Biochemist: The target is shikimate kinase from Eubacteriales.

Target sequence: MRQIYYIGGSPCCGKSTVAELIAKKYNFQYFKVDDLLEVYINKGAKLGKPLLSKISEMSLDKIWLREPEVQNLEEQYIYNEMFEFILEDLNKLNNDVPIITEGAAFLPNLMSKSGVGKSNYICIVPTNEFQYEKYSQRPWVMQYLEGCSNKELAFENWMKRDYLFADTVLKEALKLGYSTLVVDGKRTIDENLDIIEEVFKFK

Starting nanobody, numbered sequentially along the chain: EVQLVESGGGLVQAGGSLRLSCAASGSTVSIIFLGWYRQAPGKQRVVVASILNSFYPSYSNSVKGRFTISRDNAKNTVYLQMNSLKPEDTAVYYCWLDDDDGDEYWGQGTQVTVSS

Structural biologist: Every structure and binding outcome here is predicted from a modeled interface, not measured.

Biochemist: The first variant is Y56L/D100E. Binder Tyr56 rests on target Ile55 and Ile63, its backbone bonding to Tyr144, while binder Asp100 engages target Cys12 and Lys15. Should this pair be avoided?

Structural biologist: No, it boosts predicted binding and becomes the running best. Binder Leu56 keeps only the backbone bond, but Glu100 hydrogen-bonds to the target backbone at Gly14, Lys15 and Ser16. A longer acid may reach those amides better, though neither substitution is tested alone.

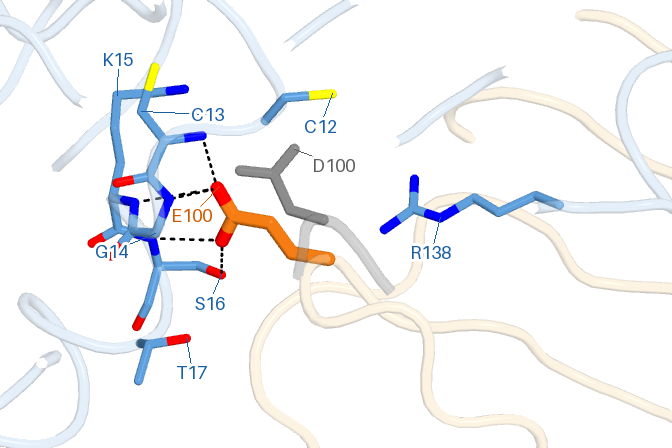
D100E beside target Cys12 through Thr17 and Arg138, with the old side chain gray, the new one orange and target residues blue. Here and below, any dashes link polar atoms that lie close in one sampled model; the text counts only contacts that most of the models share.

Biochemist: Binder Ser54 hydrogen-bonds to the backbone of target Asp34. Does S54G weaken or strengthen predicted binding?

Structural biologist: Neither; it's steady, so serine stays. Glycine loses the bond and only grazes target Glu38, suggesting that the bond contributes little.

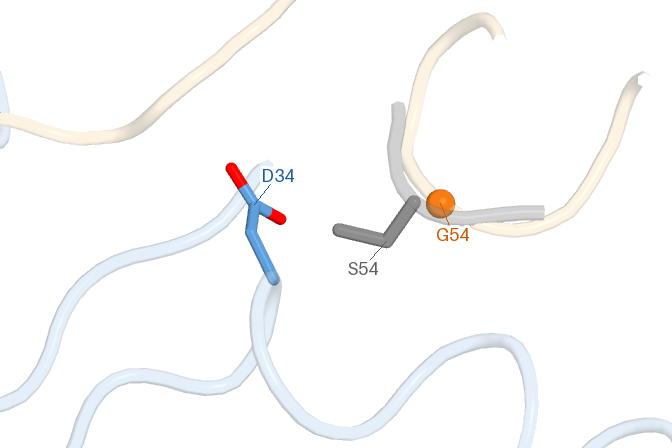
S54G beside target Asp34.

Biochemist: L52I/S54R/F55V changes that serine and two neighbors. Binder Leu52 sits among target Trp64, Trp140, Tyr144 and Trp158, and binder Phe55 against target Leu37, Glu38 and Ile41. Is the prediction tighter, looser or the same?

Structural biologist: Much looser, with no reliable binding pose. Isoleucine and valine branch near the backbone and may fit these surfaces poorly, but the arginine could also be responsible.

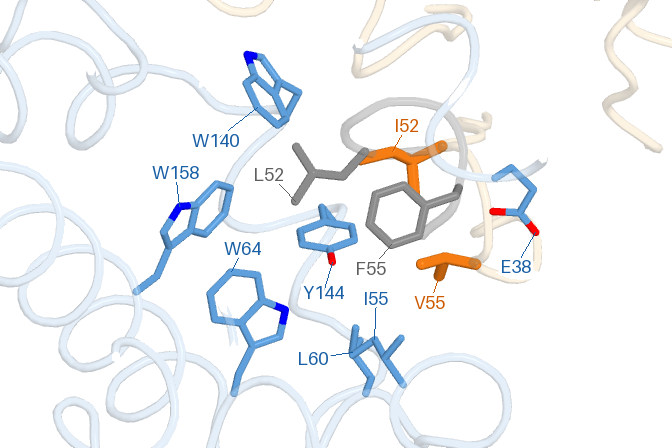
L52I and F55V with target Glu38, Ile55, Trp64, Trp140, Tyr144 and Trp158.

Biochemist: Binder Phe33 in CDR1 lies against target Trp140 and Tyr144, and Gly102 in CDR3 skims target Arg138. Is F33R/G102E worth synthesizing?

Structural biologist: No, it is predicted to bind worse. Binder Arg33 bonds to target Tyr135 and keeps Trp140 but loses Tyr144, while binder Glu102 forms a salt bridge with target Lys134. Placing a charge among aromatic rings may cost more than these polar contacts repay.

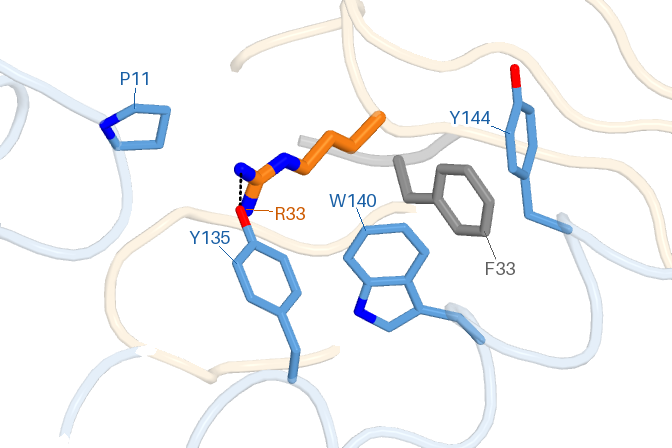
F33R with target Pro11, Tyr135, Trp140 and Tyr144.

Biochemist: F33I alone replaces the same ring beside target Trp140 and Tyr144. Should it be avoided?

Structural biologist: No, predicted binding improves, and it joins the running best. Isoleucine keeps both partners, and binder Glu100 gains contacts with target Cys12 and Lys134, although some bonds to target Ser16 go. A smaller hydrophobic side chain seems to fit better.

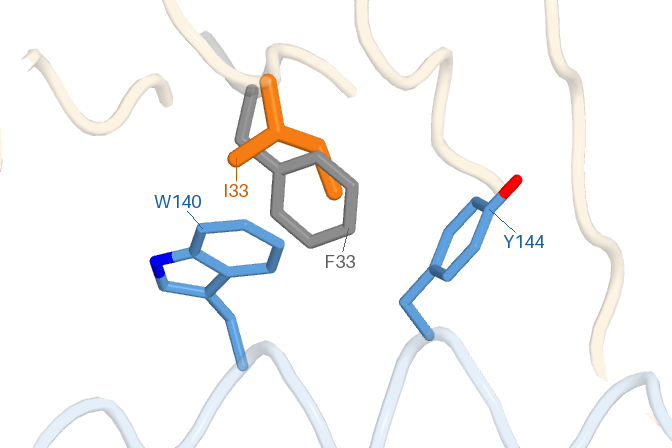
F33I with target Trp140 and Tyr144.

Biochemist: Binder Ser27 has no stable partner, Ile32 contacts target Cys12 and Trp140, and binder Pro57 brushes target Leu60 and Tyr144. Does S27K/I32Y/P57A weaken or strengthen modeled binding?

Structural biologist: It weakens it greatly. The lysine and alanine add no contacts. Binder Tyr32 bonds to target Tyr135, but contacts with target Trp64, Asp34 and Asp35 disappear elsewhere. The bulky ring may displace the binder, or losing proline may loosen CDR2.

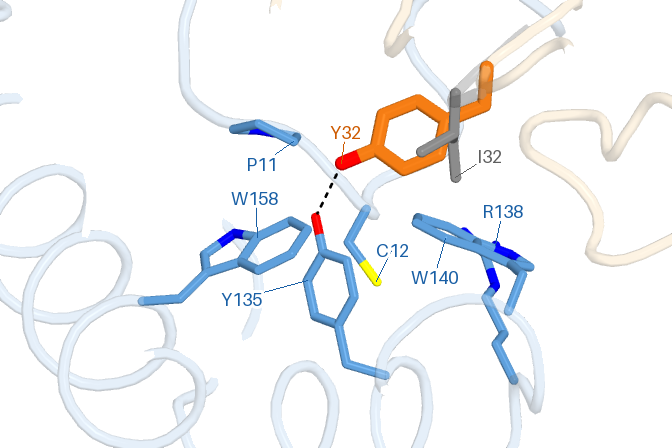
I32Y with target Pro11, Cys12, Tyr135, Arg138, Trp140 and Trp158.

Biochemist: Binder Gly102 hardly reaches target Arg138. What is your verdict on G102D?

Structural biologist: About the same predicted binding, so glycine stays. Aspartate forms salt bridges with target Lys134 and Arg138, but binder Asp98 loses its own bridge to that arginine. The acids may simply compete.

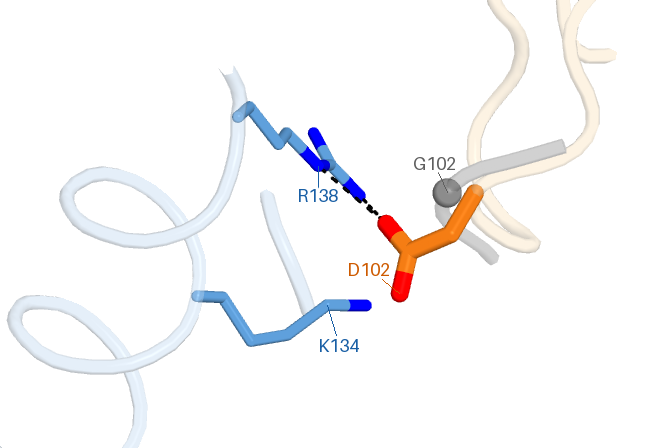
G102D with target Lys134 and Arg138.

Biochemist: The backbone of binder Val29 bonds to target Lys32. Binder Pro57 skims target Leu60 and Tyr144, and binder Ser58 bonds to that tyrosine's backbone. Is V29I/P57L/S58G worth making?

Structural biologist: No, predicted binding is far worse, and no convincing pose emerges. Removing proline while adding glycine could leave CDR2 too flexible, though the three effects can't be separated.

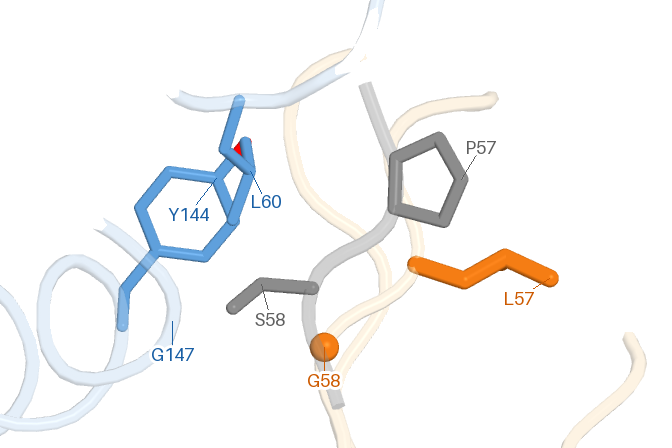
S58G and P57L with target Leu60, Tyr144 and Gly147.

Biochemist: Binder Ser30 hydrogen-bonds to target Ser16, and binder Leu52 occupies the target's aromatic cluster. Should S30R/L52N be avoided?

Structural biologist: Yes, predicted binding drops sharply, and the binder can't be placed with confidence. Asparagine's polar amide probably suits those rings poorly, and arginine may crowd the serine's site.

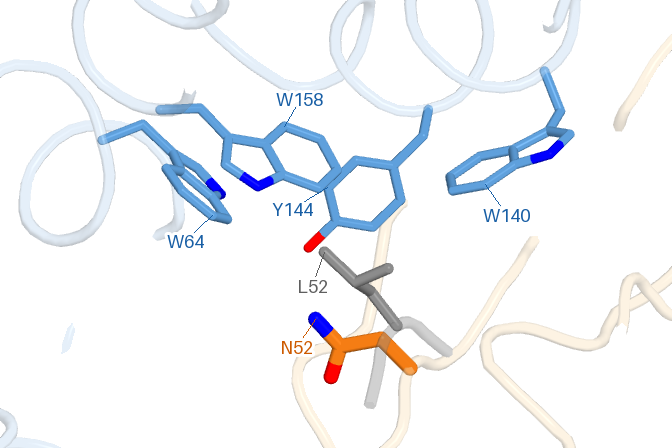
L52N, laid onto the earlier design's pose, with target Trp64, Trp140, Tyr144 and Trp158.

Biochemist: Binder Asn53 grazes target Asp34 and Leu37, binder Ser54 bonds to that aspartate's backbone, and binder Asp98 engages target Arg138 and Trp140. Which way does N53R/S54G/D98S move the prediction?

Structural biologist: Toward much weaker binding, with a shifted pose. Binder Arg53 finds no lasting partner, Gly54 makes only faint contact, and Ser98 keeps just the packing against target Trp140. Binder Leu52 and Phe55 also lose contacts. S54G was neutral earlier, so the other substitutions or the combination seem likelier causes.

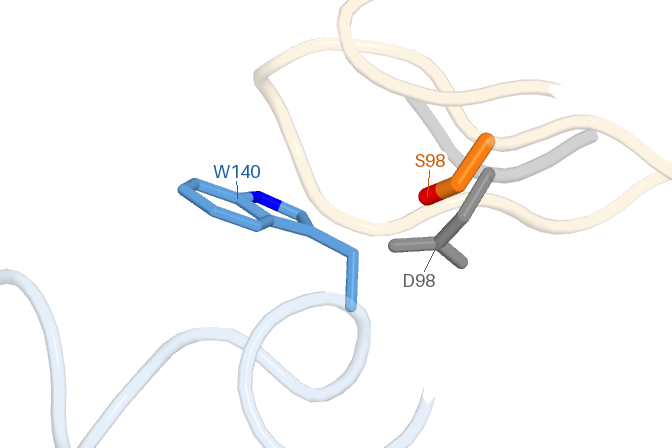
D98S beside target Trp140, with the old binder laid onto the new pose.

Biochemist: Binder Ile31 brushes target Lys32, and the backbone of binder Asp99 bonds to target Arg138. Is I31F/D99S predicted tighter, looser or the same?

Structural biologist: About the same, and it isn't kept. The phenylalanine has no consistent partner, and the serine only skims target Arg138. Binder Glu100 gains a salt bridge with target Lys15 but also nears target Glu102, so attraction and repulsion may cancel.

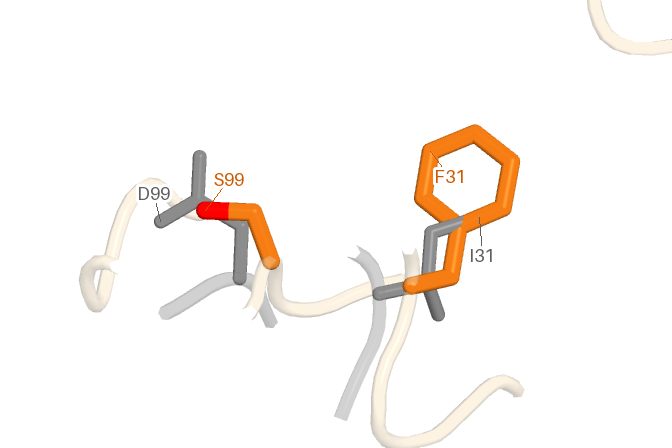
D99S and I31F on the binder.

Biochemist: S30G removes the binder hydroxyl that bonds to target Ser16. Is it worth synthesizing?

Structural biologist: Likely yes; predicted binding is tighter, and it is carried forward. Glycine scarcely meets that serine, but binder Ser27 now bonds to target Glu20, and binder Glu100 to target Thr17. Extra room or flexibility may let the loops settle better.

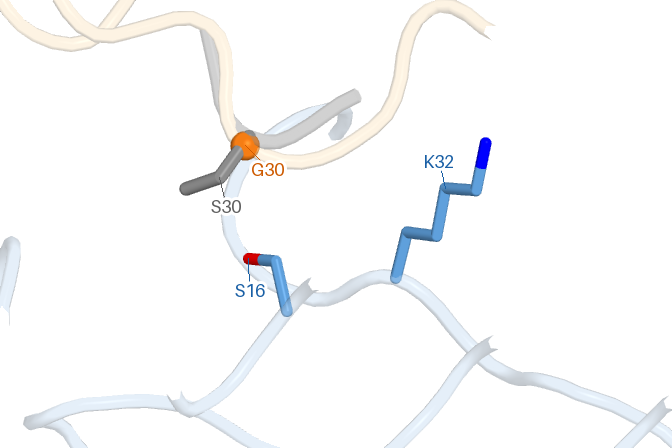
S30G with target Ser16 and Lys32.

Biochemist: In this running best, binder Ser54 still bonds to the backbone of target Asp34. Should S54G be avoided here?

Structural biologist: Not necessarily; it's again predicted neutral and isn't adopted. Glycine just brushes target Glu38, so the bond looks dispensable in both settings.

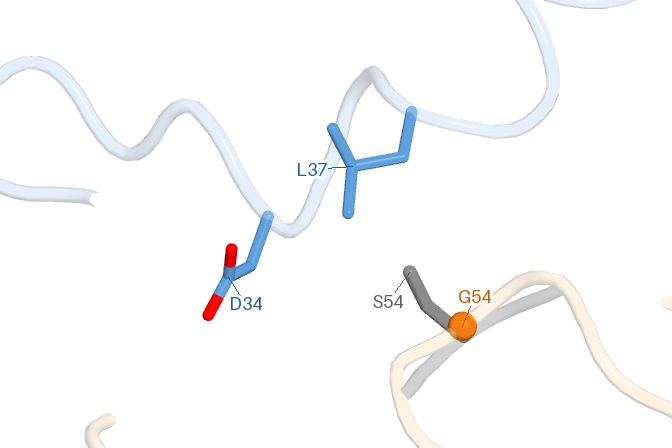
S54G with target Asp34 and Leu37.

Biochemist: Binder Leu56 now leans on target Ile63, its backbone bonding to Tyr144, while binder Pro57 grazes target Leu60 and Tyr144. Does L56I/P57L weaken or strengthen predicted binding?

Structural biologist: It weakens it severely. Isoleucine keeps target Ile63 and leucine skims Leu60, but neither reaches Tyr144. The altered branching or the missing proline may distort the backbone that makes that bond.

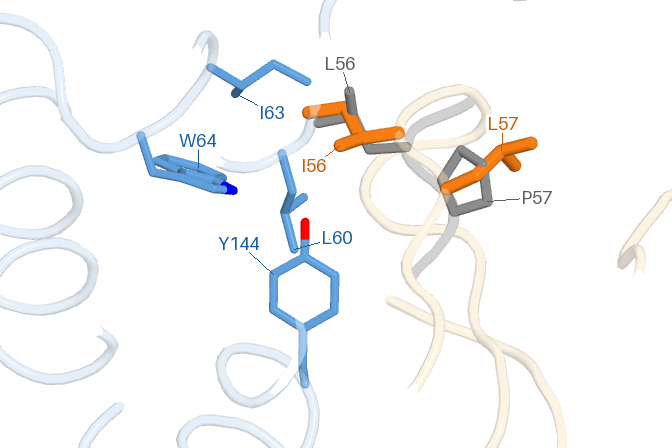
L56I and P57L with target Leu60, Ile63, Trp64 and Tyr144.

Biochemist: Binder Tyr59 only just meets target Gly147. What is the verdict on Y59T?

Structural biologist: About the same computed binding, so tyrosine stays. Threonine makes equally faint contact, and framework Tyr37 loses its packing on target Gln143. Position 59 appears peripheral.

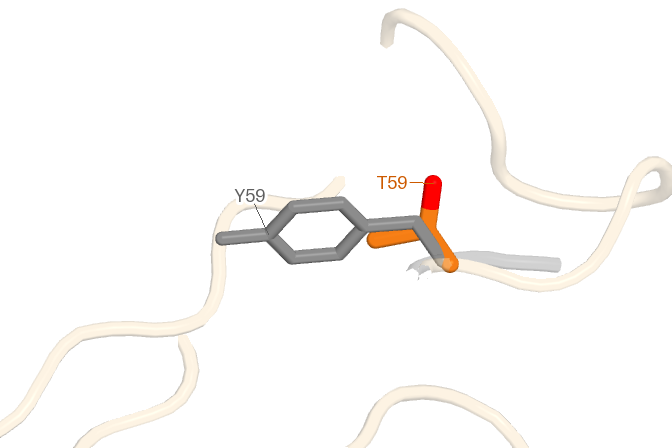
Y59T on the binder.

Biochemist: Binder Ile32 rests against target Cys12 and Trp140. Is I32W worth making?

Structural biologist: No, it is expected to bind worse. Tryptophan adds contacts with target Pro11, Tyr135 and Arg138, but binder Glu100 loses its bonds to target Thr17. The large ring may gain surface at the expense of that acid's placement.

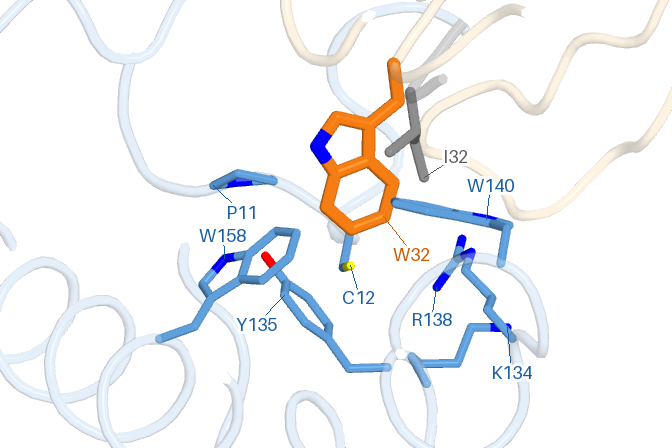
I32W with target Pro11, Cys12, Tyr135, Arg138 and Trp140.

Biochemist: I32E/N53R/P57K replaces that same isoleucine, plus binder Asn53, which brushes target Leu37, and binder Pro57, near target Leu60 and Tyr144. Should it be avoided?

Structural biologist: No, it boosts predicted binding and becomes the running best. Binder Glu32 and Arg53 both hydrogen-bond to target Tyr135. The arginine also lies against target Pro11 and Trp158 and pairs with Asp162, despite nearby Arg161. Binder Lys57 forms a salt bridge with target Glu38. Well-matched polar partners may explain the gain, though no single substitution can be credited. N53R found no partner in the earlier combination, so context seems to matter.

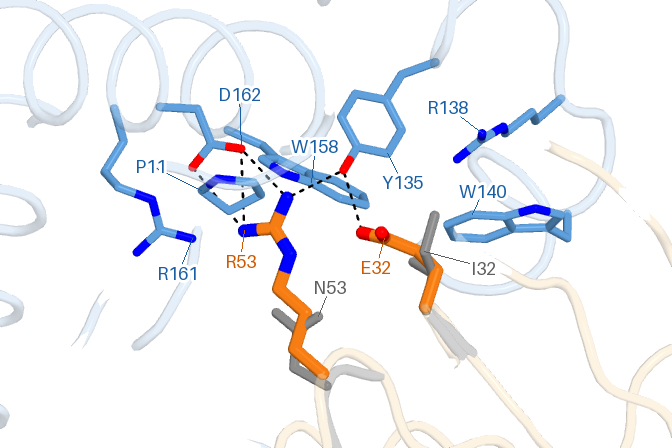
N53R and I32E with target Pro11, Tyr135, Trp140, Trp158, Arg161 and Asp162.

Biochemist: Binder Asp98 pairs with target Arg138 and hydrogen-bonds to Trp140. Does D98W weaken or strengthen predicted binding?

Structural biologist: Neither, so aspartate stays. Tryptophan spreads over target Arg138, Pro139 and Trp140, and binder Glu32 takes over the salt bridge. Binder Glu100 loses contacts with target Gly14 and Thr17, perhaps offsetting those gains.

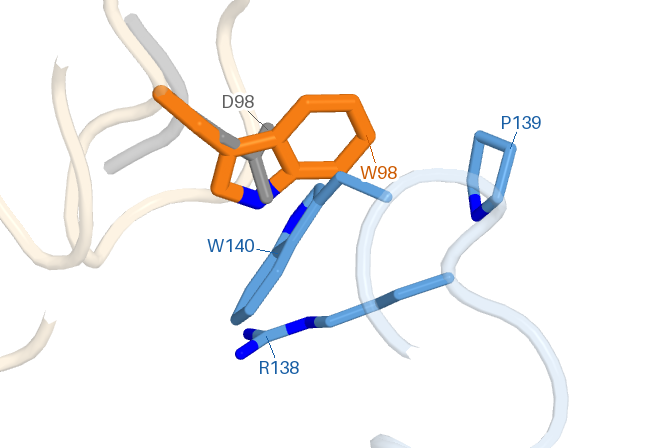
D98W with target Arg138, Pro139 and Trp140.

Biochemist: Which design is best overall?

Structural biologist: The one carrying S30G/I32E/F33I/N53R/Y56L/P57K/D100E. It is predicted to bind far better than the start, with a confidently modeled interface.

Final sequence: EVQLVESGGGLVQAGGSLRLSCAASGSTVGIEILGWYRQAPGKQRVVVASILRSFLKSYSNSVKGRFTISRDNAKNTVYLQMNSLKPEDTAVYYCWLDDEDGDEYWGQGTQVTVSS

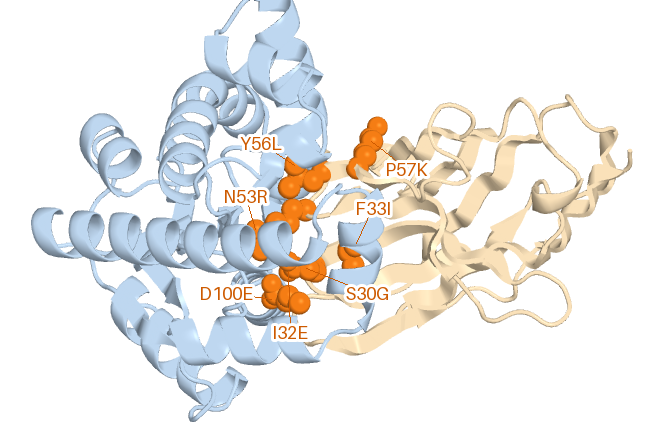
The final complex, with the target pale blue, the binder pale orange and side chains that differ from the start as orange spheres.

Biochemist: So what does this target want from a binder?

Structural biologist: The predictions favor hydrophobic side chains of the right shape: binder Ile33 and Leu52 against the target's aromatic cluster around Trp140 and Tyr144, binder Phe55 against target Leu37 and Ile41, and binder Leu56 against target Ile63 and Trp64, with its backbone bond to Tyr144 intact.

Around that core, they favor glutamate at binder position 100, reaching target Gly14 through Thr17, and glycine at position 30. Binder Glu32, Arg53 and Lys57 are favored as a set, facing target Tyr135, Asp162 and Glu38. Framework contacts with target Asp35 and Gln143 persist, but their importance is untested.

They disfavor large aromatics at binder position 32 and, judging only from combined substitutions, arginine at 33, isoleucine or asparagine at 52, and leucine or alanine at 57. Added salt bridges or packing bring no predicted benefit at positions 98 and 102, where they come with the loss of existing contacts.